# Designing a minibinder against MntR

The target was the bacterial transcriptional regulator MntR: MPDSLSASKQDYLETILDFSQETGVARSVDIARTLGVSRASVNKSLGALRDSGLVEHEHYGNIRLTTVGLKMARAVRARHNALKMFLTEILGVDEETAEHDACRMEHAISRTTAQKLEEYLASLKK

The starting design was a 65-residue minibinder: PNEEEIKELEKELEKLALMIFIYVMLIVTVSNEDGEDAEERLEELEKELKEVVEEYKEVKEKLAQ

Predicted complex (target, then binder):
């Protein structure tokens, strides 16, 4: 059972978020240009995101993130940025490899392990 | 910096890198959770990560001198 977004859907959510924050509106033509994909591929992917309740189509080809879509896009942005920063800035991995590996690492650890990491982190701060 | 100071800075850099990794993994975990508490925690983690990364860069710069 899938319980997380695919990598390509995460790219779409981040791109829509970027345009929504910069200009207030995302359009399929802008998404296609930014991601380097065809308009047909964009329409297909937007359909899937709409079916998942993450986006809505507005007048004149405008795309809007739903409340759930916005929350998810922000979360995707946060984890992607943190992973990319670590791989590139701390480990020195090249941009292309880091982008690929960040997507693989985005599938989370268990809460049990995360709790142990928090405990360990607290011990390092002392 | 003398040889002893370099060793201490290298130890600090290793500790900071480990802390950064832990913060990153916590961000990955919390970003997959729902709720207002998770959103607030994520913002807190991002702020704390930024502070540790700044410290990491400062130590790395001292080692480069």
């Amino acid at each position: 059972m899938p319980d997380s977004l695919s990598a390509s859907k995460q790219d779409y959510l981040e791109t829509i978020l970027d345009f929504s924050q910069e200009t207030g509106v995302a359009r399929s033509v802008d998404i296609a240009r930014t991601l380097g994909v065809s308009r047909a591929s964009v329409n297909k992917s937007l359909g899937a995101l709409r079916d998942s309740g993450l986006v809505e189509h507005e007048h004149y080809g405008n795309i809007r993130l739903t409340t759930v879509g916005l929350k998810m896009a922000r979360a995707v942005r946060a984890r992607h940025n943190a992973l990319k920063m670590f791989l590139t800035e701390i480990l020195g991995v090249d941009e292309e490899t880091a982008e690929h590996d960040a997507c693989r690492m985005e599938h989370a650890i268990s809460r049990t392990t995360a709790q142990k990491l928090e405990e360990y982190l607290a011990s390092l701060k002392k | 910096p003398n040889e002893e100071e370099i060793k201490e800075l290298e130890k600090e850099l290793e500790k900071l890198a480990l802390m950064i990794f832990i913060y990153v993994m916590l961000i990955v975990t919390v970003s997959n959770e729902d709720g207002e508490d998770a959103e607030e925690r994520l913002e807190e983690l991002e702020k704390e990560l930024k502070e540790v990364v700044e410290e990491y860069k400062e130590v790395k710069e001292k080692l480069a001198q």

All structures and outcomes here were computed rather than measured, and real binding may differ.

## The patch around target Phe86 and Ile90

In the first trial, the binder substitutions G35P and Y56W were expected to leave binding about as it was. Both lay in the binder's second helix. Gly35 had only grazed target Lys71, whereas proline rested against target Met72. At position 56, tryptophan met target Ile90 just as tyrosine had. The starting design remained the baseline, the best design so far.

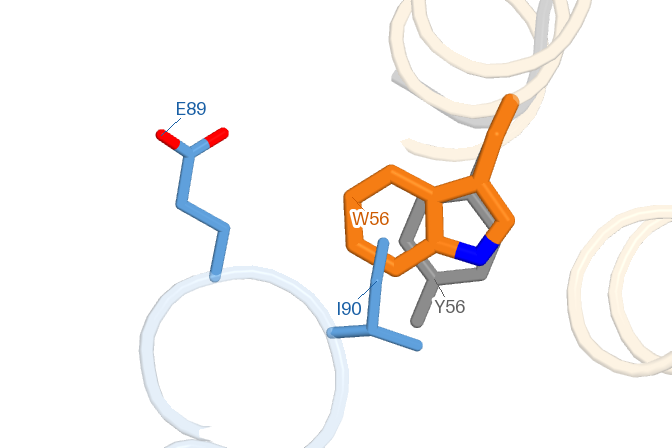
Y56W beside target Glu89 and Ile90, with the old side chain in gray, the new one in orange and target residues in blue. These views use one predicted model apiece and draw its polar contacts as dashes; the text follows the consensus of the predictions, so the two can differ.

Trial 2 combined I20L and Y56L, and the predicted consequence for complex formation was a large loss. Binder Ile20, in the first helix, had lain against target Phe86 and Ile90, sharing the latter with binder Tyr56. The variant could not be placed reliably, so its contacts were unknown. Changing one side chain's branching while removing the other's ring may have spoiled their joint fit.

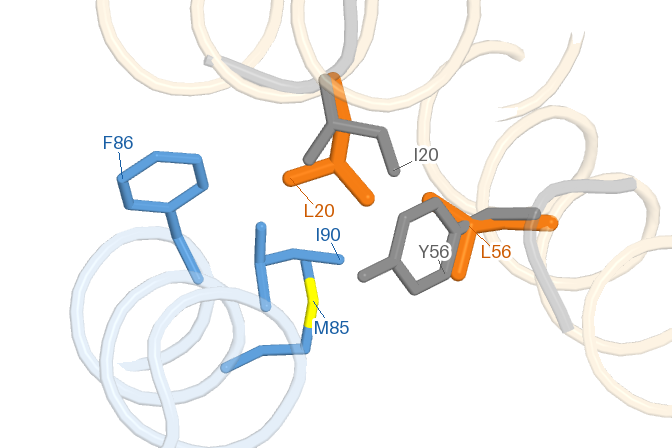
I20L and Y56L with target Met85, Phe86 and Ile90.

With E46Q and Y56W in trial 3, the binder's modelled hold on the target tightened, and both entered the baseline. Position 46, in the second helix, lost its negative charge but still only brushed target Ala78, while Trp56 kept the contact with target Ile90. These contacts did not explain the gain.

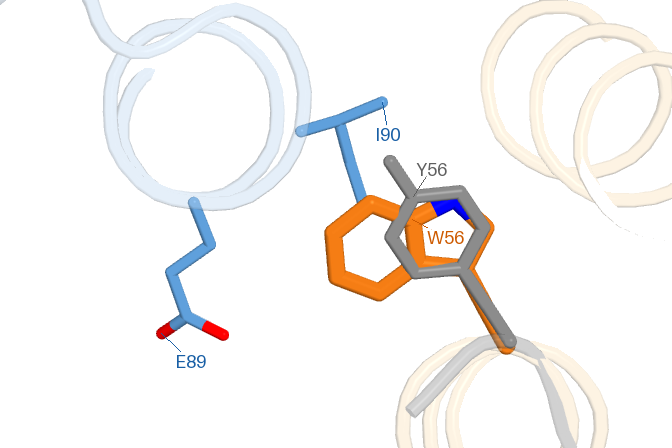
Y56W next to target Glu89 and Ile90.

In trial 4, F21Y and V53I sharply reduced predicted target engagement relative to the baseline. Binder Phe21 had leaned on target Phe86, and binder Val53 on target Met85, but no dependable complex emerged for the variant. The added hydroxyl may have been costly to bury, or the larger isoleucine may have crowded its neighbours.

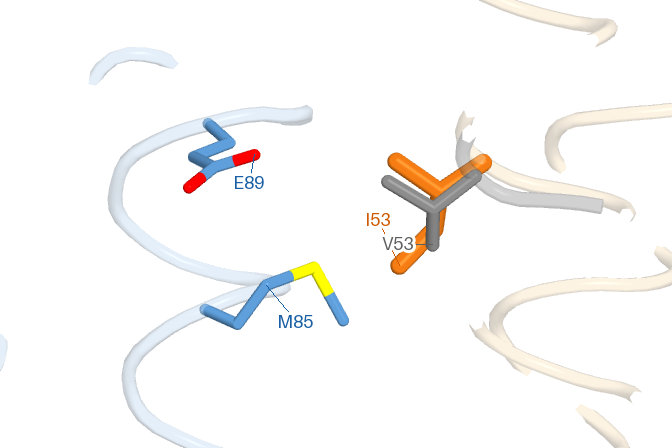
V53I near target Met85 and Glu89.

## The target's 106–109 loop and the surrounding helices

The N32H and K57R variant of trial 5 was predicted to bind far better and became the baseline. At the end of the binder's first helix, Asn32 had contacted target Ala108. Histidine kept that contact, lay against target Arg79 and hydrogen-bonded to the backbone of target Glu106, a combination suited to a flat ring with polar nitrogens. Binder Val28 gained target Arg79 and His107, binder Thr29 shifted from target Ala114 to Ala108, and binder Met25 eased off target Ile109. Arg57, in the second helix, simply preserved the salt bridge to target Glu89, making histidine the likelier contributor, though it was not tested alone.

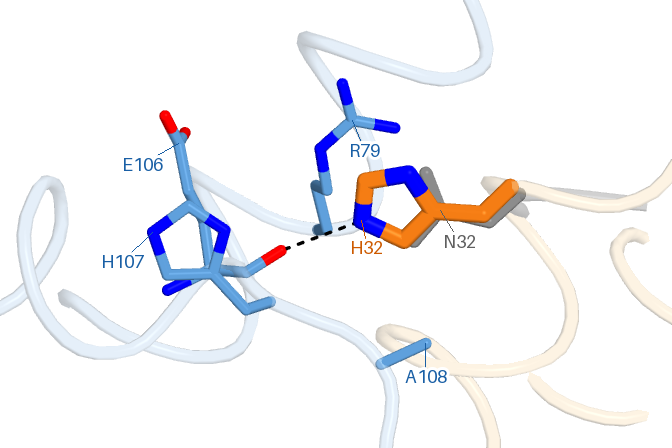
N32H among target Arg79, Glu106, His107 and Ala108.

In trial 6, L49V and R57D were expected to weaken binding greatly. On the binder's second helix, Leu49 had rested on target Met85, which the shorter valine hardly reached. Aspartate replaced the salt bridge to target Glu89 with a like charge close by. Lost packing and repulsion were both plausible causes.

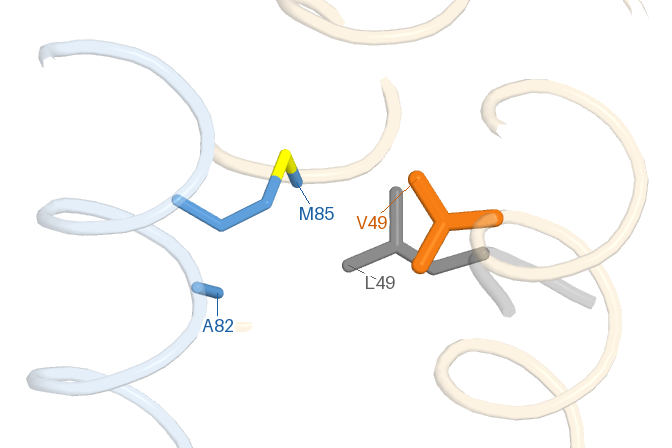
L49V beside target Ala82 and Met85.

Trial 7 paired M19I with E33Q and made no appreciable difference to predicted complex formation. In the binder's first helix, isoleucine met target Leu121 and Leu124 as methionine had, suggesting that either hydrophobic shape would serve. Binder position 33, in the connecting loop, had no stable partner before or after. Binder Glu48 lost its salt bridge to target Lys125, and the baseline stood.

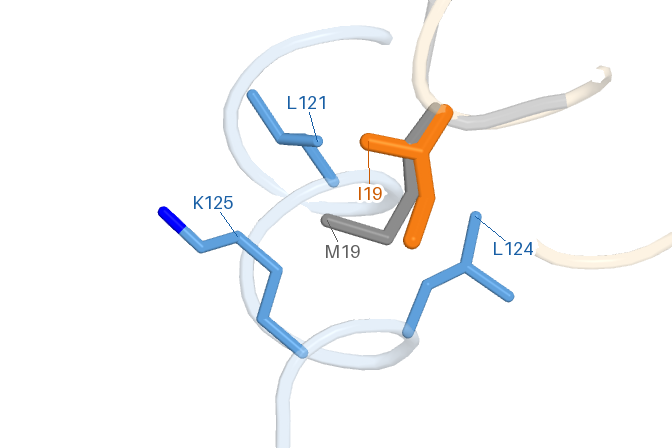
M19I with target Leu121, Leu124 and Lys125.

With I20V and R57K in trial 8, the computed hold on the target was essentially unchanged, and neither was kept. Binder Val20 retained the contacts with target Met85, Phe86 and Ile90. Valine branches at the beta carbon like isoleucine, and unlike the leucine of trial 2, so shape may have mattered more than size. Lysine still paired with target Glu89, further suggesting that arginine had not driven the gain in trial 5.

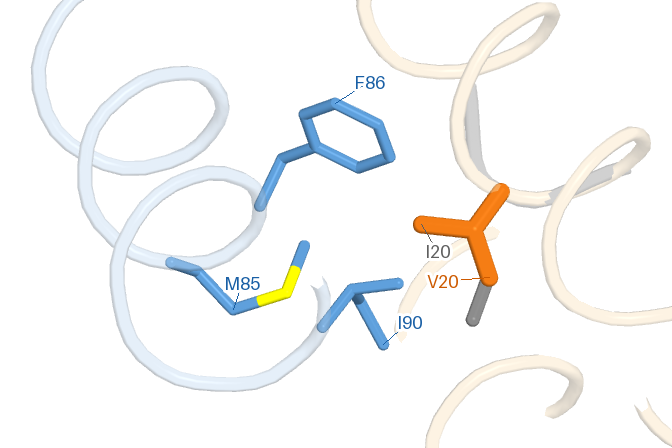
I20V against target Met85, Phe86 and Ile90.

Trial 9 introduced F21L and R41Y, and predicted engagement was comparable to the baseline, which stayed in place. Binder Leu21 still contacted target Phe86, so an aromatic ring seemed dispensable there. In the second helix, Tyr41 offered target Glu118 a hydrogen bond in place of a salt bridge. New contacts may have offset any cost: binder Met25 settled against target Ile109 and Leu117, and binder Glu33 paired with target Arg111.

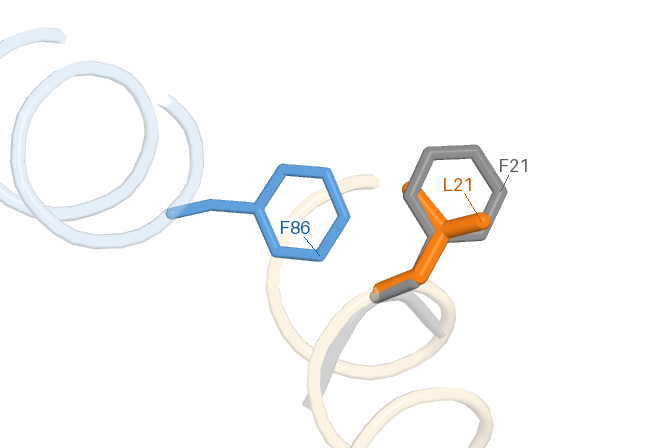
F21L beside target Phe86.

The T29F and L42V variant of trial 10 was predicted to bind far worse and was dropped. Binder Thr29 had nestled against target Ala108 and Ile109 and hydrogen-bonded to the latter's backbone. Phenylalanine, which has no hydroxyl, spread across target Ile109, Ser110, Arg111 and Ala114 without that bond. Binder Leu42 had covered target Ala75 and Ala78, whereas valine only skimmed Ala78. The ring's broader contact apparently did not make up for what was lost.

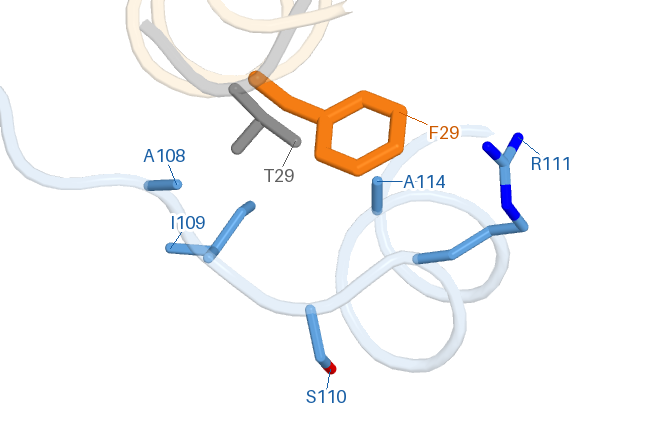
T29F with target Ala108, Ile109, Ser110, Arg111 and Ala114.

## The ends of the contact surface

In trial 11, K15R and W56Y were expected to leave binding much the same, and neither was carried forward. In the binder's first helix, Arg15 hydrogen-bonded to the backbone of target Leu124, which lysine had only brushed. Binder Tyr56 kept target Ile90 but gave up tryptophan's contact with target Glu89. As in trial 1, either aromatic residue seemed acceptable.

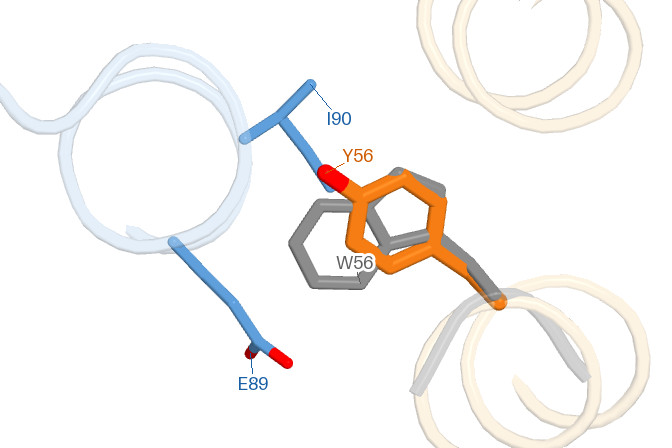
W56Y near target Glu89 and Ile90.

For F21K and H32Y in trial 12, the computed result was a large loss in complex formation. No trustworthy arrangement of the two proteins was found. Lysine would have brought a charge to the nonpolar contact with target Phe86. Tyrosine, longer than histidine, may not have fitted between target Arg79 and Ala108 or reproduced the bond to the target's Glu106 backbone.

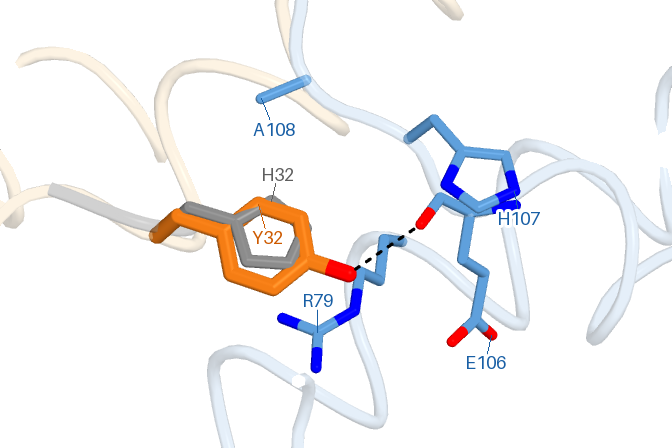
H32Y with target Arg79, Glu106, His107 and Ala108.

With S31W and E39W in trial 13, the predicted hold loosened drastically, and the binder's position became uncertain. Binder Ser31 had sat close against target Ala75 and Arg79, bonding to the arginine through both side chain and backbone. Binder Glu39 had formed a salt bridge with target Lys71. Tryptophan was probably too bulky for the first site and could not supply the charge at the second.

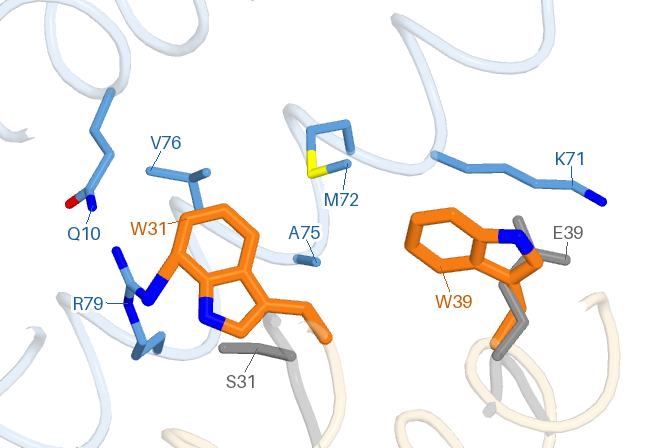
S31W and E39W with target residues including Lys71, Met72, Ala75 and Arg79.

## The target's C-terminal helix

In trial 14, Y23W and L26I reduced modelled engagement relative to the baseline. Both sat midway along the binder's first helix. Tryptophan contacted target Leu121 and Lys125 but lacked tyrosine's hydrogen bond to the lysine. Isoleucine kept target Glu118 and lost target Ala114. Binder Thr29 also slipped from target Ala108 to Ala114 and lost its bond to the target's Ile109 backbone, suggesting that the disturbance spread along the helix.

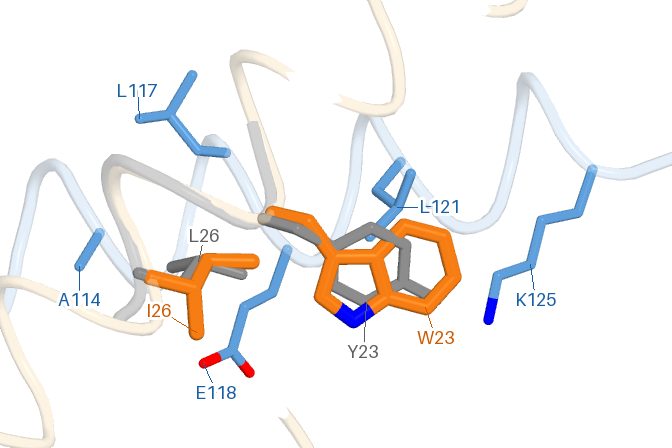
Y23W and L26I along target Ala114, Leu117, Glu118, Leu121 and Lys125.

The I22V and E39K variant of trial 15 was discarded, with far worse predicted binding. Binder Val22 still met target Leu117, Tyr120 and Leu121, though with less bulk than isoleucine. Reversing the charge at binder position 39 removed the salt bridge to target Lys71 and left only a glancing contact. Binder Val28 and Thr29 also lost target His107 and Ala108, respectively. The charge reversal was the more visible explanation, but looser packing could have contributed.

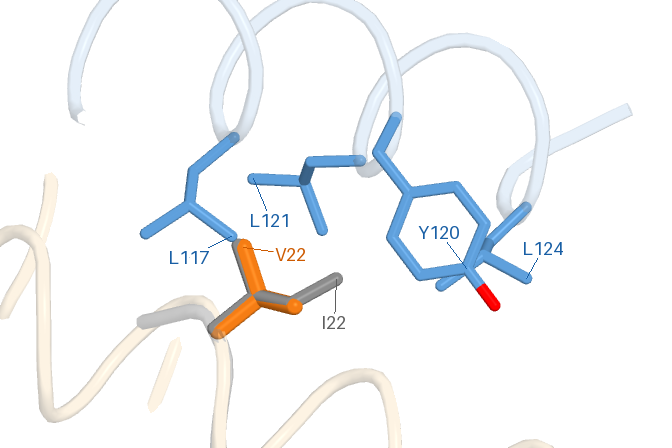
I22V among target Leu117, Tyr120, Leu121 and Leu124.

In trial 16, L26E and E48R were expected to weaken binding severely. Binder Leu26 had lain across target Ala114 and Glu118, and glutamate now put a negative charge beside that acidic residue. On the binder's second helix, Arg48 found no steady partner where glutamate had paired with target Lys125. Binder Thr29 again lost its bond to the target backbone. Mismatched charges probably outweighed the new contacts, such as binder Ile27 with target Arg79.

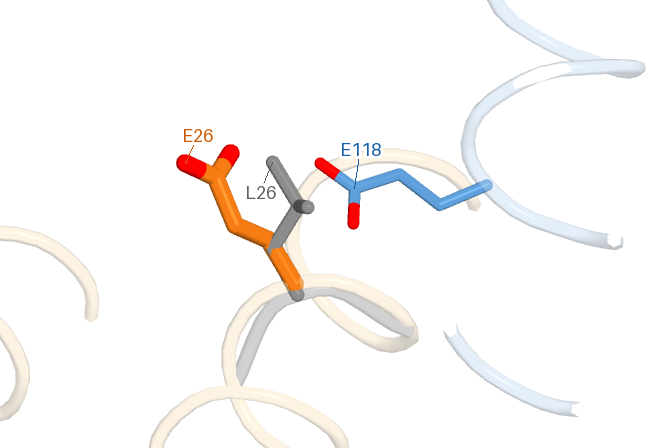
L26E beside target Glu118, with the old binder superimposed on the new pose.

## The edge around target Lys71

Trial 17 brought together M25Q and G35P, with a predicted gain in complex formation, and both joined the baseline. Binder Gly35 had lacked a stable partner, whereas proline rested on target Lys71 and Met72, and binder Glu36 gained contact with target Val68. Proline often suits the start of a helix and may have stiffened this one. Binder Gln25 remained in only light contact with target Ile109 and Leu117, now also brushing Met105. Since G35P had brought no net gain in trial 1, proline alone could not be credited.

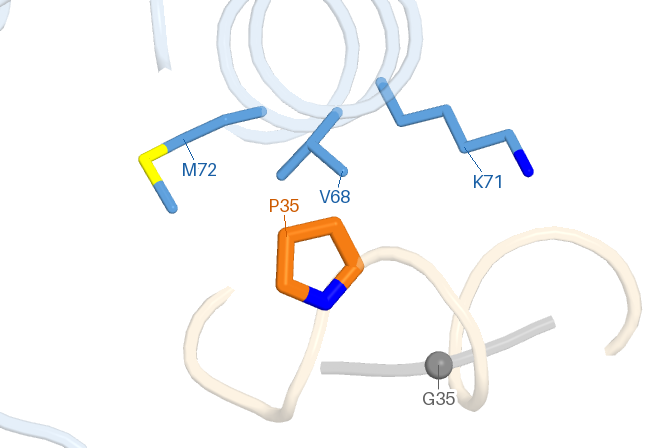
G35P near target Val68, Lys71 and Met72, with the old binder superimposed on the new pose.

With E36D and E61A in trial 18, the modelled hold stayed about the same, and the baseline was retained. The shorter Asp36 of the binder kept the salt bridge to target Lys71 but no longer reached target Val68, suggesting that the latter contact mattered little. Binder position 61, late in the second helix, had no lasting target contact in either form.

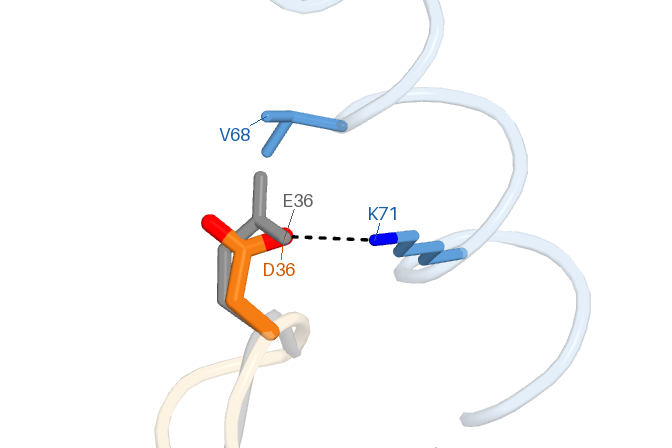
E36D with target Val68 and Lys71.

## The interface as a whole

The best design came from trial 17 and was predicted to bind far better than the start. It carried M25Q, N32H, G35P, E46Q, Y56W and K57R.

Its sequence was: PNEEEIKELEKELEKLALMIFIYVQLIVTVSHEDPEDAEERLEELQKELKEVVEEWREVKEKLAQ

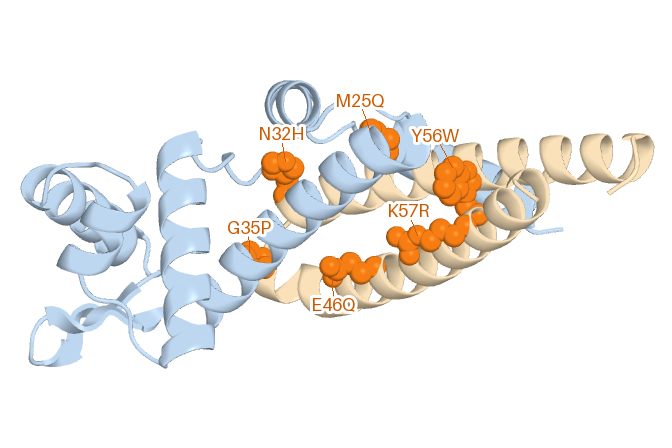
The final complex, with the target in pale blue, the binder in pale orange and the side chains that differ from the start as orange spheres.

Because substitutions came in pairs, the preferences at individual positions remained inferences. The predictions favored a hydrophobic first helix, with binder positions 18, 19 and 22 against the target's C-terminal helix and positions 20 and 21 against target Phe86. They accepted methionine or isoleucine at 19, a beta-branched residue at 20, and phenylalanine or leucine at 21. They favored keeping binder Ile22, Tyr23 and Leu26 and, on the second helix, leucine's reach at 42 and 49 and an aromatic ring at 56.

Near the binder's turn, they favored compact hydrogen-bonding side chains: Thr29 for the target's Ile109 backbone, Ser31 for target Arg79 and His32 for the target's Glu106 backbone. Binder Pro35, together with Gln25, was also favored. Around the edges they preferred complementary charges, with acidic binder residues at 36 and 39 facing target Lys71, another at 48 facing target Lys125, and lysine or arginine at 57 facing target Glu89.

The changes to avoid, by these predictions, were like charges at those edge sites, an acid at binder position 26, polar or charged groups at 21, shortened side chains at 42 and 49, and bulky rings at 29, 31 and 32.